The surface that the binder covers in this exercise is a largely helical face of an acyl carrier protein from Pseudomonas, where acidic and hydrophobic side chains lie side by side. The binder is a nanobody, numbered sequentially along its chain, with three binding loops called CDR1, CDR2 and CDR3. Every structure and outcome here comes from a model's prediction, not from an experiment.

Target sequence: MDNEALRNKLNVMIAEQLGISEQEVSRGYGGYGHTLENLGADEYDIISLLMALSGEFGISISDEDAQTLDTPKAIYEYILKQTKG

Starting nanobody: QVQLVESGGGLVQAGGSLRLSCAASGASSSIYIMTWFRQAPGKEREFVAAVNIPSGLSTYLPSVKGRFTISRDNAKNTVYLQMSSLKPEDTAVYYCGGLSPSHRRRFTQPDYWGQGTQVTVSS

Each candidate is built from the current lead and compared with it. Our first lead is the starting nanobody, which cannot be placed reliably on the target.

## Candidate 1

Do I to E at position 33 and T to S at position 108 together favour binding or disfavour it?

Result: They are predicted to disfavour it. CDR1 trades a hydrophobic side chain for an acid, and CDR3 loses a methyl group. Neither version docks reliably, so contacts cannot explain the difference. We keep the starting design.

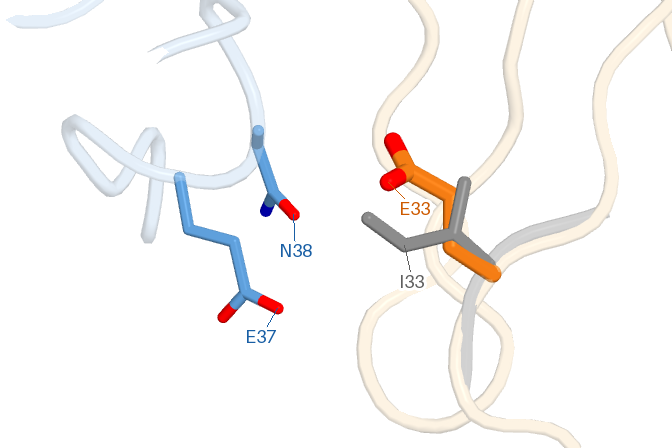
I to E at position 33 near target E37 and N38, with the old binder overlaid on the new pose; close-ups show old side chains in gray, new ones in orange and target residues in blue. Here and below, any dashes link polar atoms that lie close in one sampled model; the discussion ignores those that don't recur across predictions.

## Candidate 2

How would you tag F to V at position 107: better, worse or tie?

Result: Worse, by prediction. An aromatic ring in CDR3 gives way to a small branched side chain, and the binder's placement stays uncertain. The mutation is dropped.

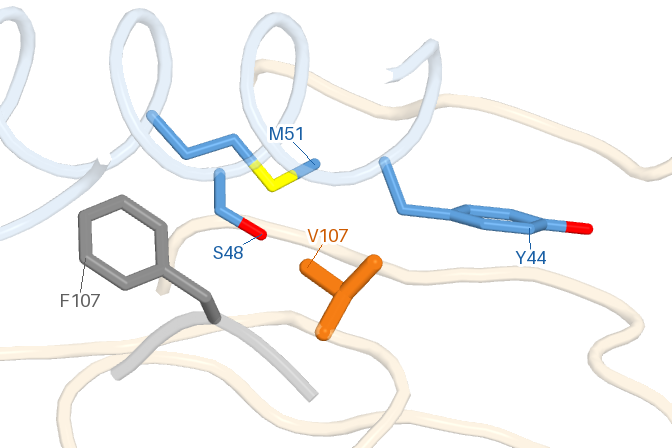
F to V at position 107, old binder overlaid on the new pose, with target Y44, S48 and M51.

## Candidate 3

What do L to Q at position 99 and F to V at position 107 do to recognition of the target?

Result: Predicted recognition suffers. Both mutations reduce the hydrophobic surface of CDR3, but with no dependable complex we cannot say whether that matters. Neither is kept.

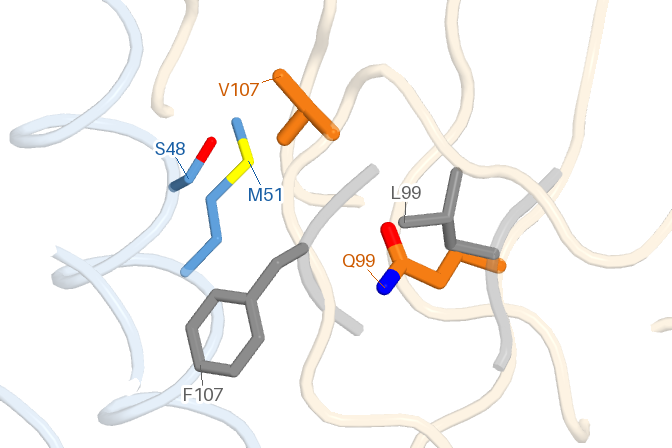
L to Q at position 99 and F to V at position 107, old binder overlaid on the new pose, with target S48 and M51.

## Candidate 4

Suppose we can afford only candidates that improve binding. Does S to Y at position 55 qualify?

Result: It doesn't; predicted binding goes down. Tyrosine offers CDR2 a broad ring for packing, yet no trustworthy interface emerges. The current lead stays.

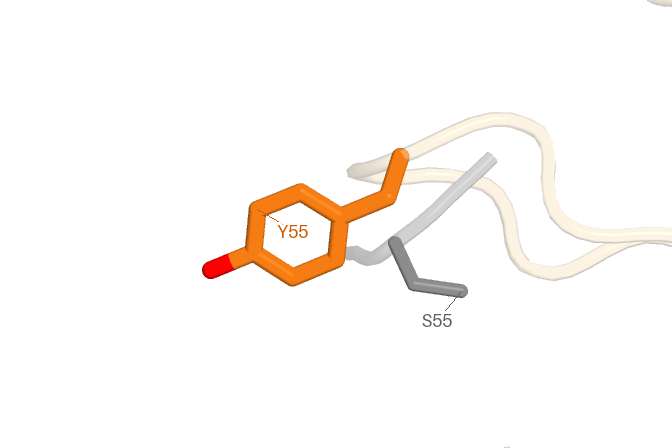
S to Y at position 55, old binder overlaid on the new pose, with no target residue close enough to draw.

## Candidate 5

Is binding helped or hindered by N to Y at position 52 with T to K at position 108?

Result: Hindered, the model predicts. CDR2 gains a ring and CDR3 a positive charge. Lysine might seem suited to an acidic target, but the pose remains unresolved, and we discard the pair.

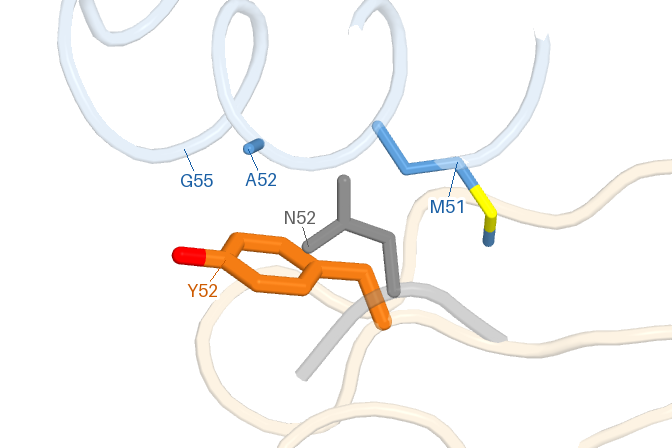
N to Y at position 52, old binder overlaid on the new pose, with target M51, A52 and G55.

## Candidate 6

Better, worse or tie: which fits I to N at position 33 with F to Y at position 107?

Result: The prediction is worse. CDR1 and CDR3 each become more polar, and again there are no reliable contacts to interpret. The starting design remains the current lead.

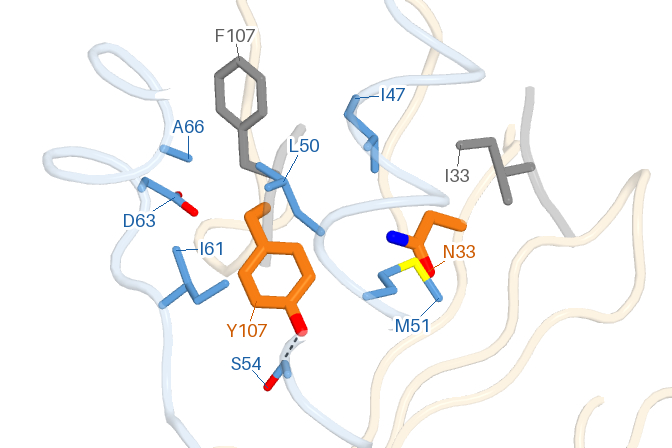
I to N at position 33 and F to Y at position 107, with target I47, L50, M51 and D63 among the residues drawn.

## Candidate 7

How does Y to V at position 32 affect the binder's recognition of the target?

Result: Predicted recognition improves greatly. The binder now settles into a credible pose, with V32 in CDR1 resting against the ring of target Y44. Perhaps a compact hydrophobic side chain fits where tyrosine is too bulky, although we have no reliable earlier pose to check this against. This candidate becomes the current lead.

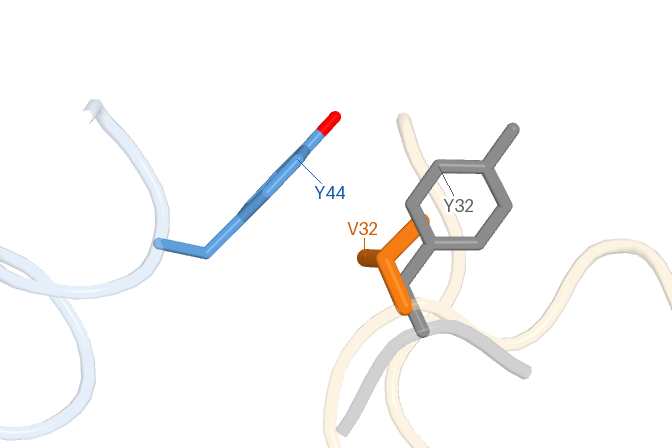
Y to V at position 32, with target Y44.

## Candidate 8

If only gains in binding earn a place, does R to T at position 105 earn one?

Result: It doesn't; predicted binding falls sharply. In the current lead, R105 in CDR3 forms salt bridges with target E43 and D70 and lies against Q67. Threonine is short and uncharged, so it presumably cannot replace those links, and the pose becomes uncertain. We keep arginine.

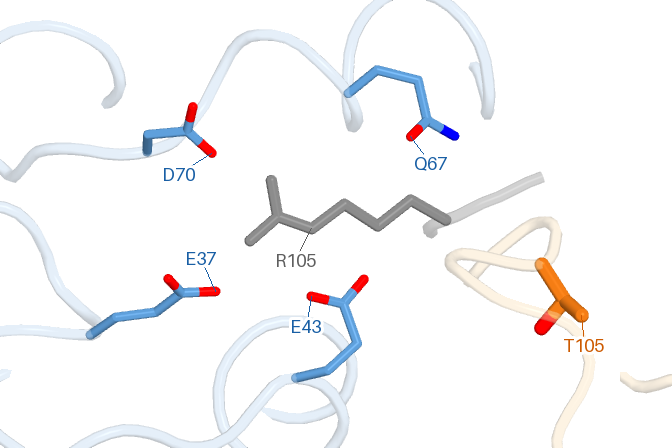
R to T at position 105, overlaid on the earlier pose, with target E37, E43, Q67 and D70.

## Candidate 9

Do N to R at position 52 and R to N at position 106 favour binding or disfavour it?

Result: They strongly disfavour it in the model. In CDR2, binder N52 hydrogen-bonds to target D42 and D45. Arginine turns these into salt bridges and still touches Y44, although binder P54 loses its contact with that ring.

In CDR3, R106 pairs with target E43 and D70, hydrogen-bonds to the backbone of A66, and lays its long side chain against I46 and I47. Asparagine gives all this up and only grazes D63, while binder F107 picks up target L50. Losing R106 plausibly outweighs the gains, but neither mutation is tested alone. Both are dropped.

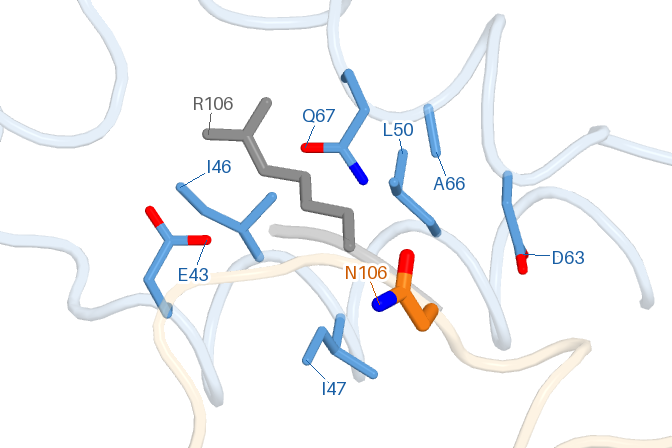
R to N at position 106, with target E43, I46, I47, D63 and A66 among the residues drawn.

## Candidate 10

Would you call L to W at position 57 better, worse or a tie?

Result: Far worse, as computed. L57 in CDR2 sits against target D45, and with tryptophan the binder no longer docks convincingly. A large nonpolar ring may be hard to accommodate beside that acid. The current lead stands.

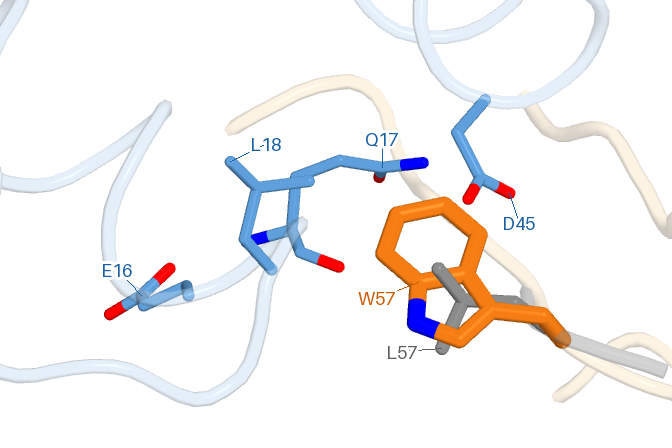
L to W at position 57, overlaid on the earlier pose, with target E16, Q17, L18 and D45.

## Candidate 11

What happens to recognition with T to I at position 108?

Result: It is predicted to suffer badly. T108 in CDR3 touches target L50 and hydrogen-bonds to D63 and the backbone of I61. Isoleucine has no hydroxyl, so only the bond from its backbone to D63 survives. It gains hydrophobic contact with I47 and I61, and binder L99 meets target M51.

Elsewhere, binder N52 and P54 lose contact with target Y44, and R106 with I47. In this setting, the larger side chain seems to disturb the wider fit. We keep threonine.

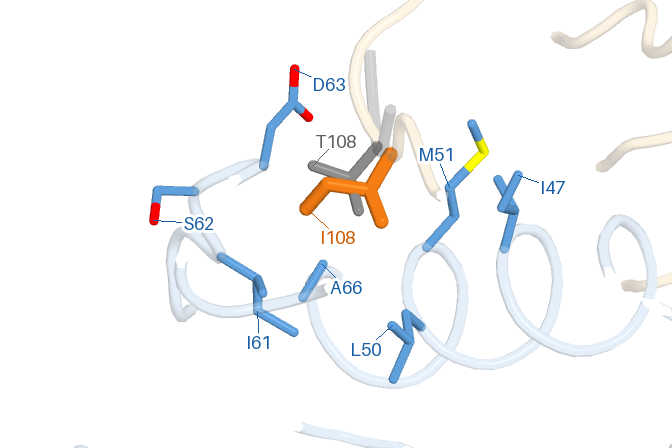
T to I at position 108, with target I47, L50, I61 and D63 among the residues drawn.

## Candidate 12

On a budget reserved for improved binding, does T to D at position 35 with L to I at position 57 qualify?

Result: It doesn't; expected binding drops steeply. Binder T35 in CDR1 touches target M51, L57 touches D45, and the double mutant has no settled pose. A charge beside methionine's hydrophobic side chain could be costly, but the branching at position 57 may also matter. Neither mutation is kept.

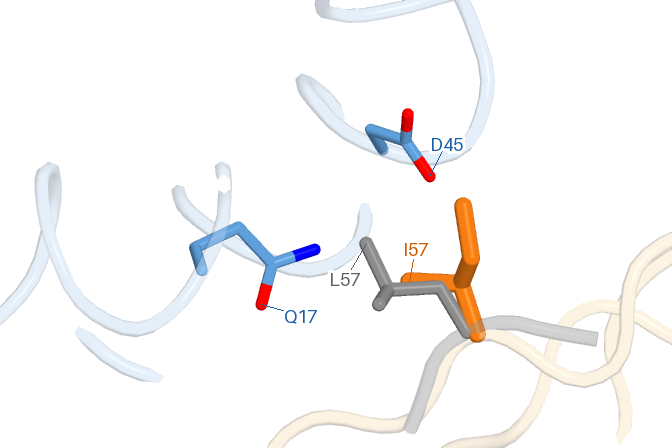
L to I at position 57, overlaid on the earlier pose, with target Q17 and D45.

## Candidate 13

Now that the current lead carries V32, does F to V at position 107 favour binding or disfavour it?

Result: It is predicted to disfavour it heavily. Binder F107 rests against target D63, and with valine the placement becomes unreliable. That contact hardly explains so large a loss; the ring may also support this version of CDR3. The current lead is unchanged.

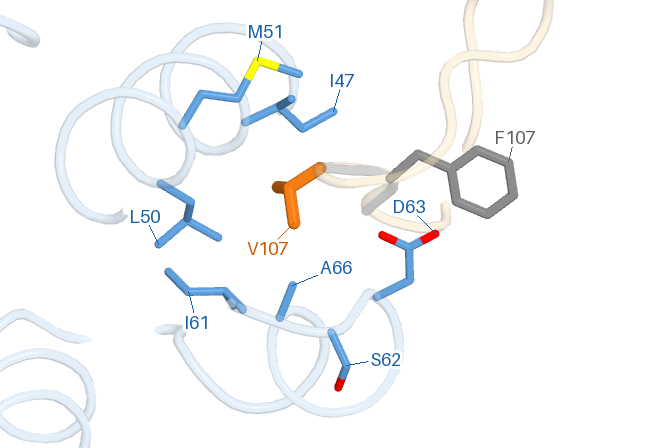
F to V at position 107, with target I47, L50, I61 and D63 among the residues drawn.

## Candidate 14

Which tag suits T to H at position 108: better, worse or tie?

Result: Much worse, in the model. Histidine can form hydrogen bonds, but its ring probably fits poorly where threonine nestles among target L50, I61 and D63. The pose is no longer dependable, and we drop the mutation.

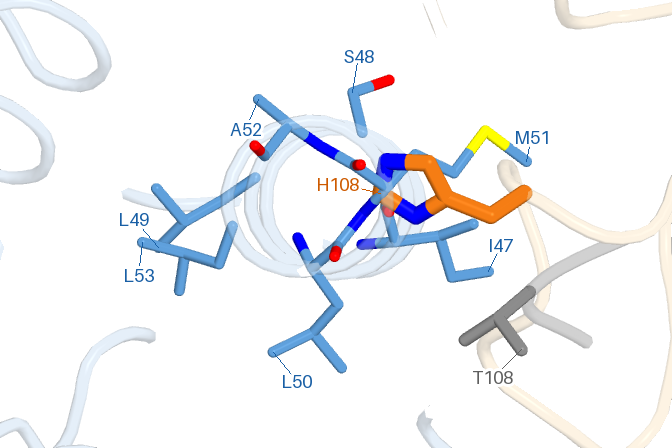
T to H at position 108, overlaid on the earlier pose, with target residues I47 through L53.

## Candidate 15

How well is the target recognised after F to W at position 107?

Result: Predicted recognition suffers severely. Tryptophan keeps an aromatic side chain where phenylalanine meets target D63, yet the docking becomes doubtful. Aromatic character is evidently not enough, and the larger ring may crowd the loop. We keep the current lead.

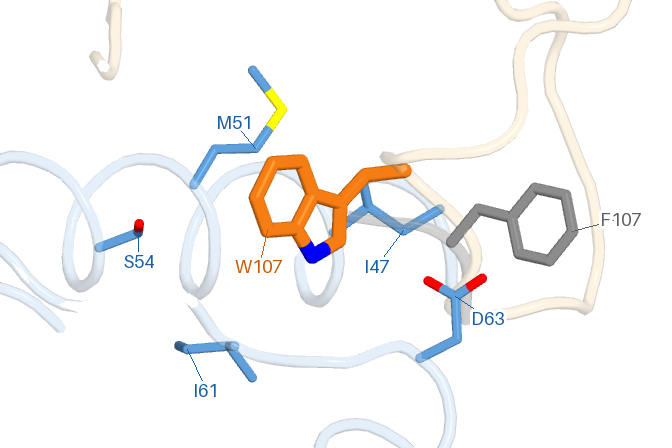
F to W at position 107, with target I47, M51, S54, I61 and D63.

## Candidate 16

If we pay only for stronger binding, do we buy I to E at position 33 with L to H at position 99?

Result: We don't; computed binding goes far down. Binder I33 lies against target Y44 and I47, while L99 brushes I47 and M51. The candidate loses its defined pose, plausibly because charged and polar groups suit this hydrophobic patch poorly. We cannot divide the blame between the two mutations.

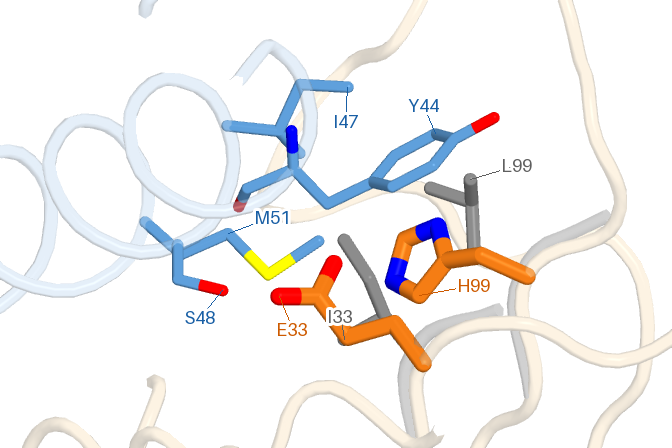
I to E at position 33 and L to H at position 99, overlaid on the earlier pose, with target Y44, I47, S48 and M51.

## Candidate 17

Made together, do F to V at position 107 and T to I at position 108 favour binding or disfavour it?

Result: They are predicted to favour it. V107 only skims target I47 and D63, where phenylalanine rests against D63. I108 gives up all of threonine's hydrogen bonds but nestles against I47, L50 and I61, and binder P110 gains contact with M51.

Each mutation alone is far worse on this same lead, so the benefit belongs to the pair. One reading is that shrinking position 107 lets the loop seat isoleucine without disturbing the rest of the interface. This candidate becomes the current lead.

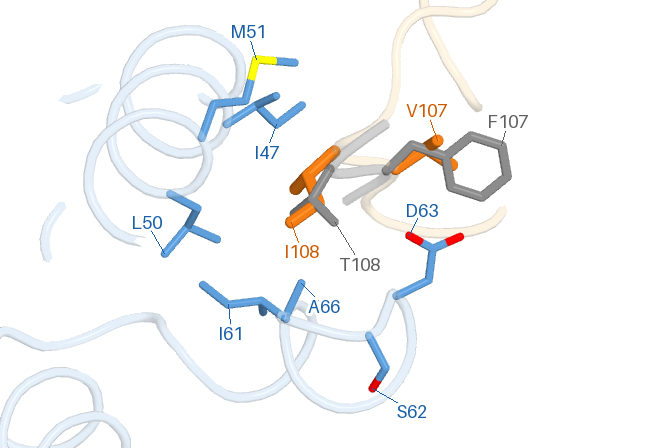
F to V at position 107 and T to I at position 108, with target I47, L50, M51, I61 and D63 among the residues drawn.

## Candidate 18

Is L to S at position 57 better, worse or a tie?

Result: Better, by prediction. In the current lead, binder L57 only grazes target Q17 and D45. Serine keeps a faint contact with D45, while binder R106 loses a hydrogen bond to the backbone of target L69. These contacts do not explain the gain, though a small polar side chain may suit this polar spot better than leucine or tryptophan. The mutation is carried forward.

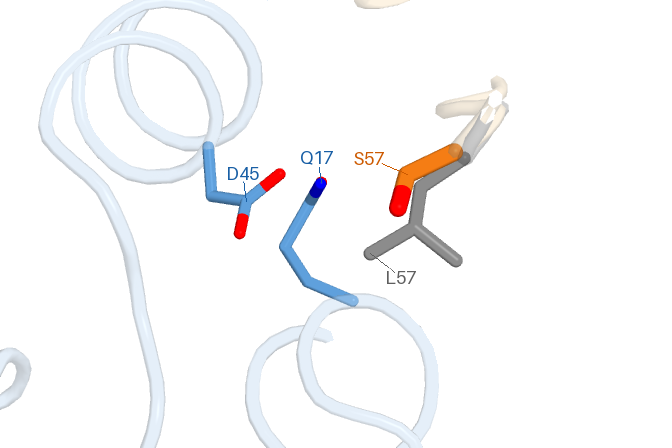
L to S at position 57, with target Q17 and D45.

## What this target asks of a binder

Candidate 18 is the best design overall, with a confidently modelled interface and far better predicted binding than the start. It carries V32, S57, V107 and I108.

Final nanobody: QVQLVESGGGLVQAGGSLRLSCAASGASSSIVIMTWFRQAPGKEREFVAAVNIPSGSSTYLPSVKGRFTISRDNAKNTVYLQMSSLKPEDTAVYYCGGLSPSHRRRVIQPDYWGQGTQVTVSS

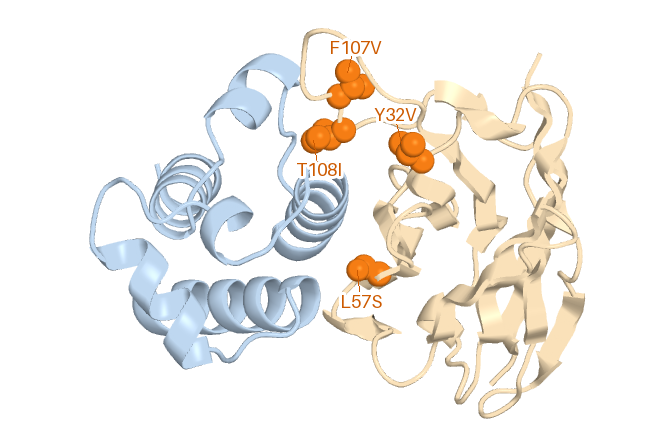
The whole final complex, with the target in pale blue, the binder in pale orange and side chains that differ from the start as orange spheres.

The predictions favour compact hydrophobic side chains over the target's nonpolar patch. Binder V32, I33 and P54 gather around target Y44, I108 covers I47, L50 and I61, and T35, P110 and framework F47 meet M51. Framework L61, P62 and K65 extend the interface, though no candidate tests them.

At the target's acids, the models favour positive or hydrogen-bonding partners. Binder R106 pairs with E43 and D70, and N52 bonds to D42 and D45. R105 also looks worth keeping: replacing it is very costly in an earlier lead, although it is not among the final design's contacts. Nearby, serine is preferred at position 57.

The predictions argue against tyrosine at binder position 32, tryptophan at 57 or 107, histidine at 108 and, less certainly, acids at 33 or 35. They favour V107 and I108 together, and warn against introducing either alone.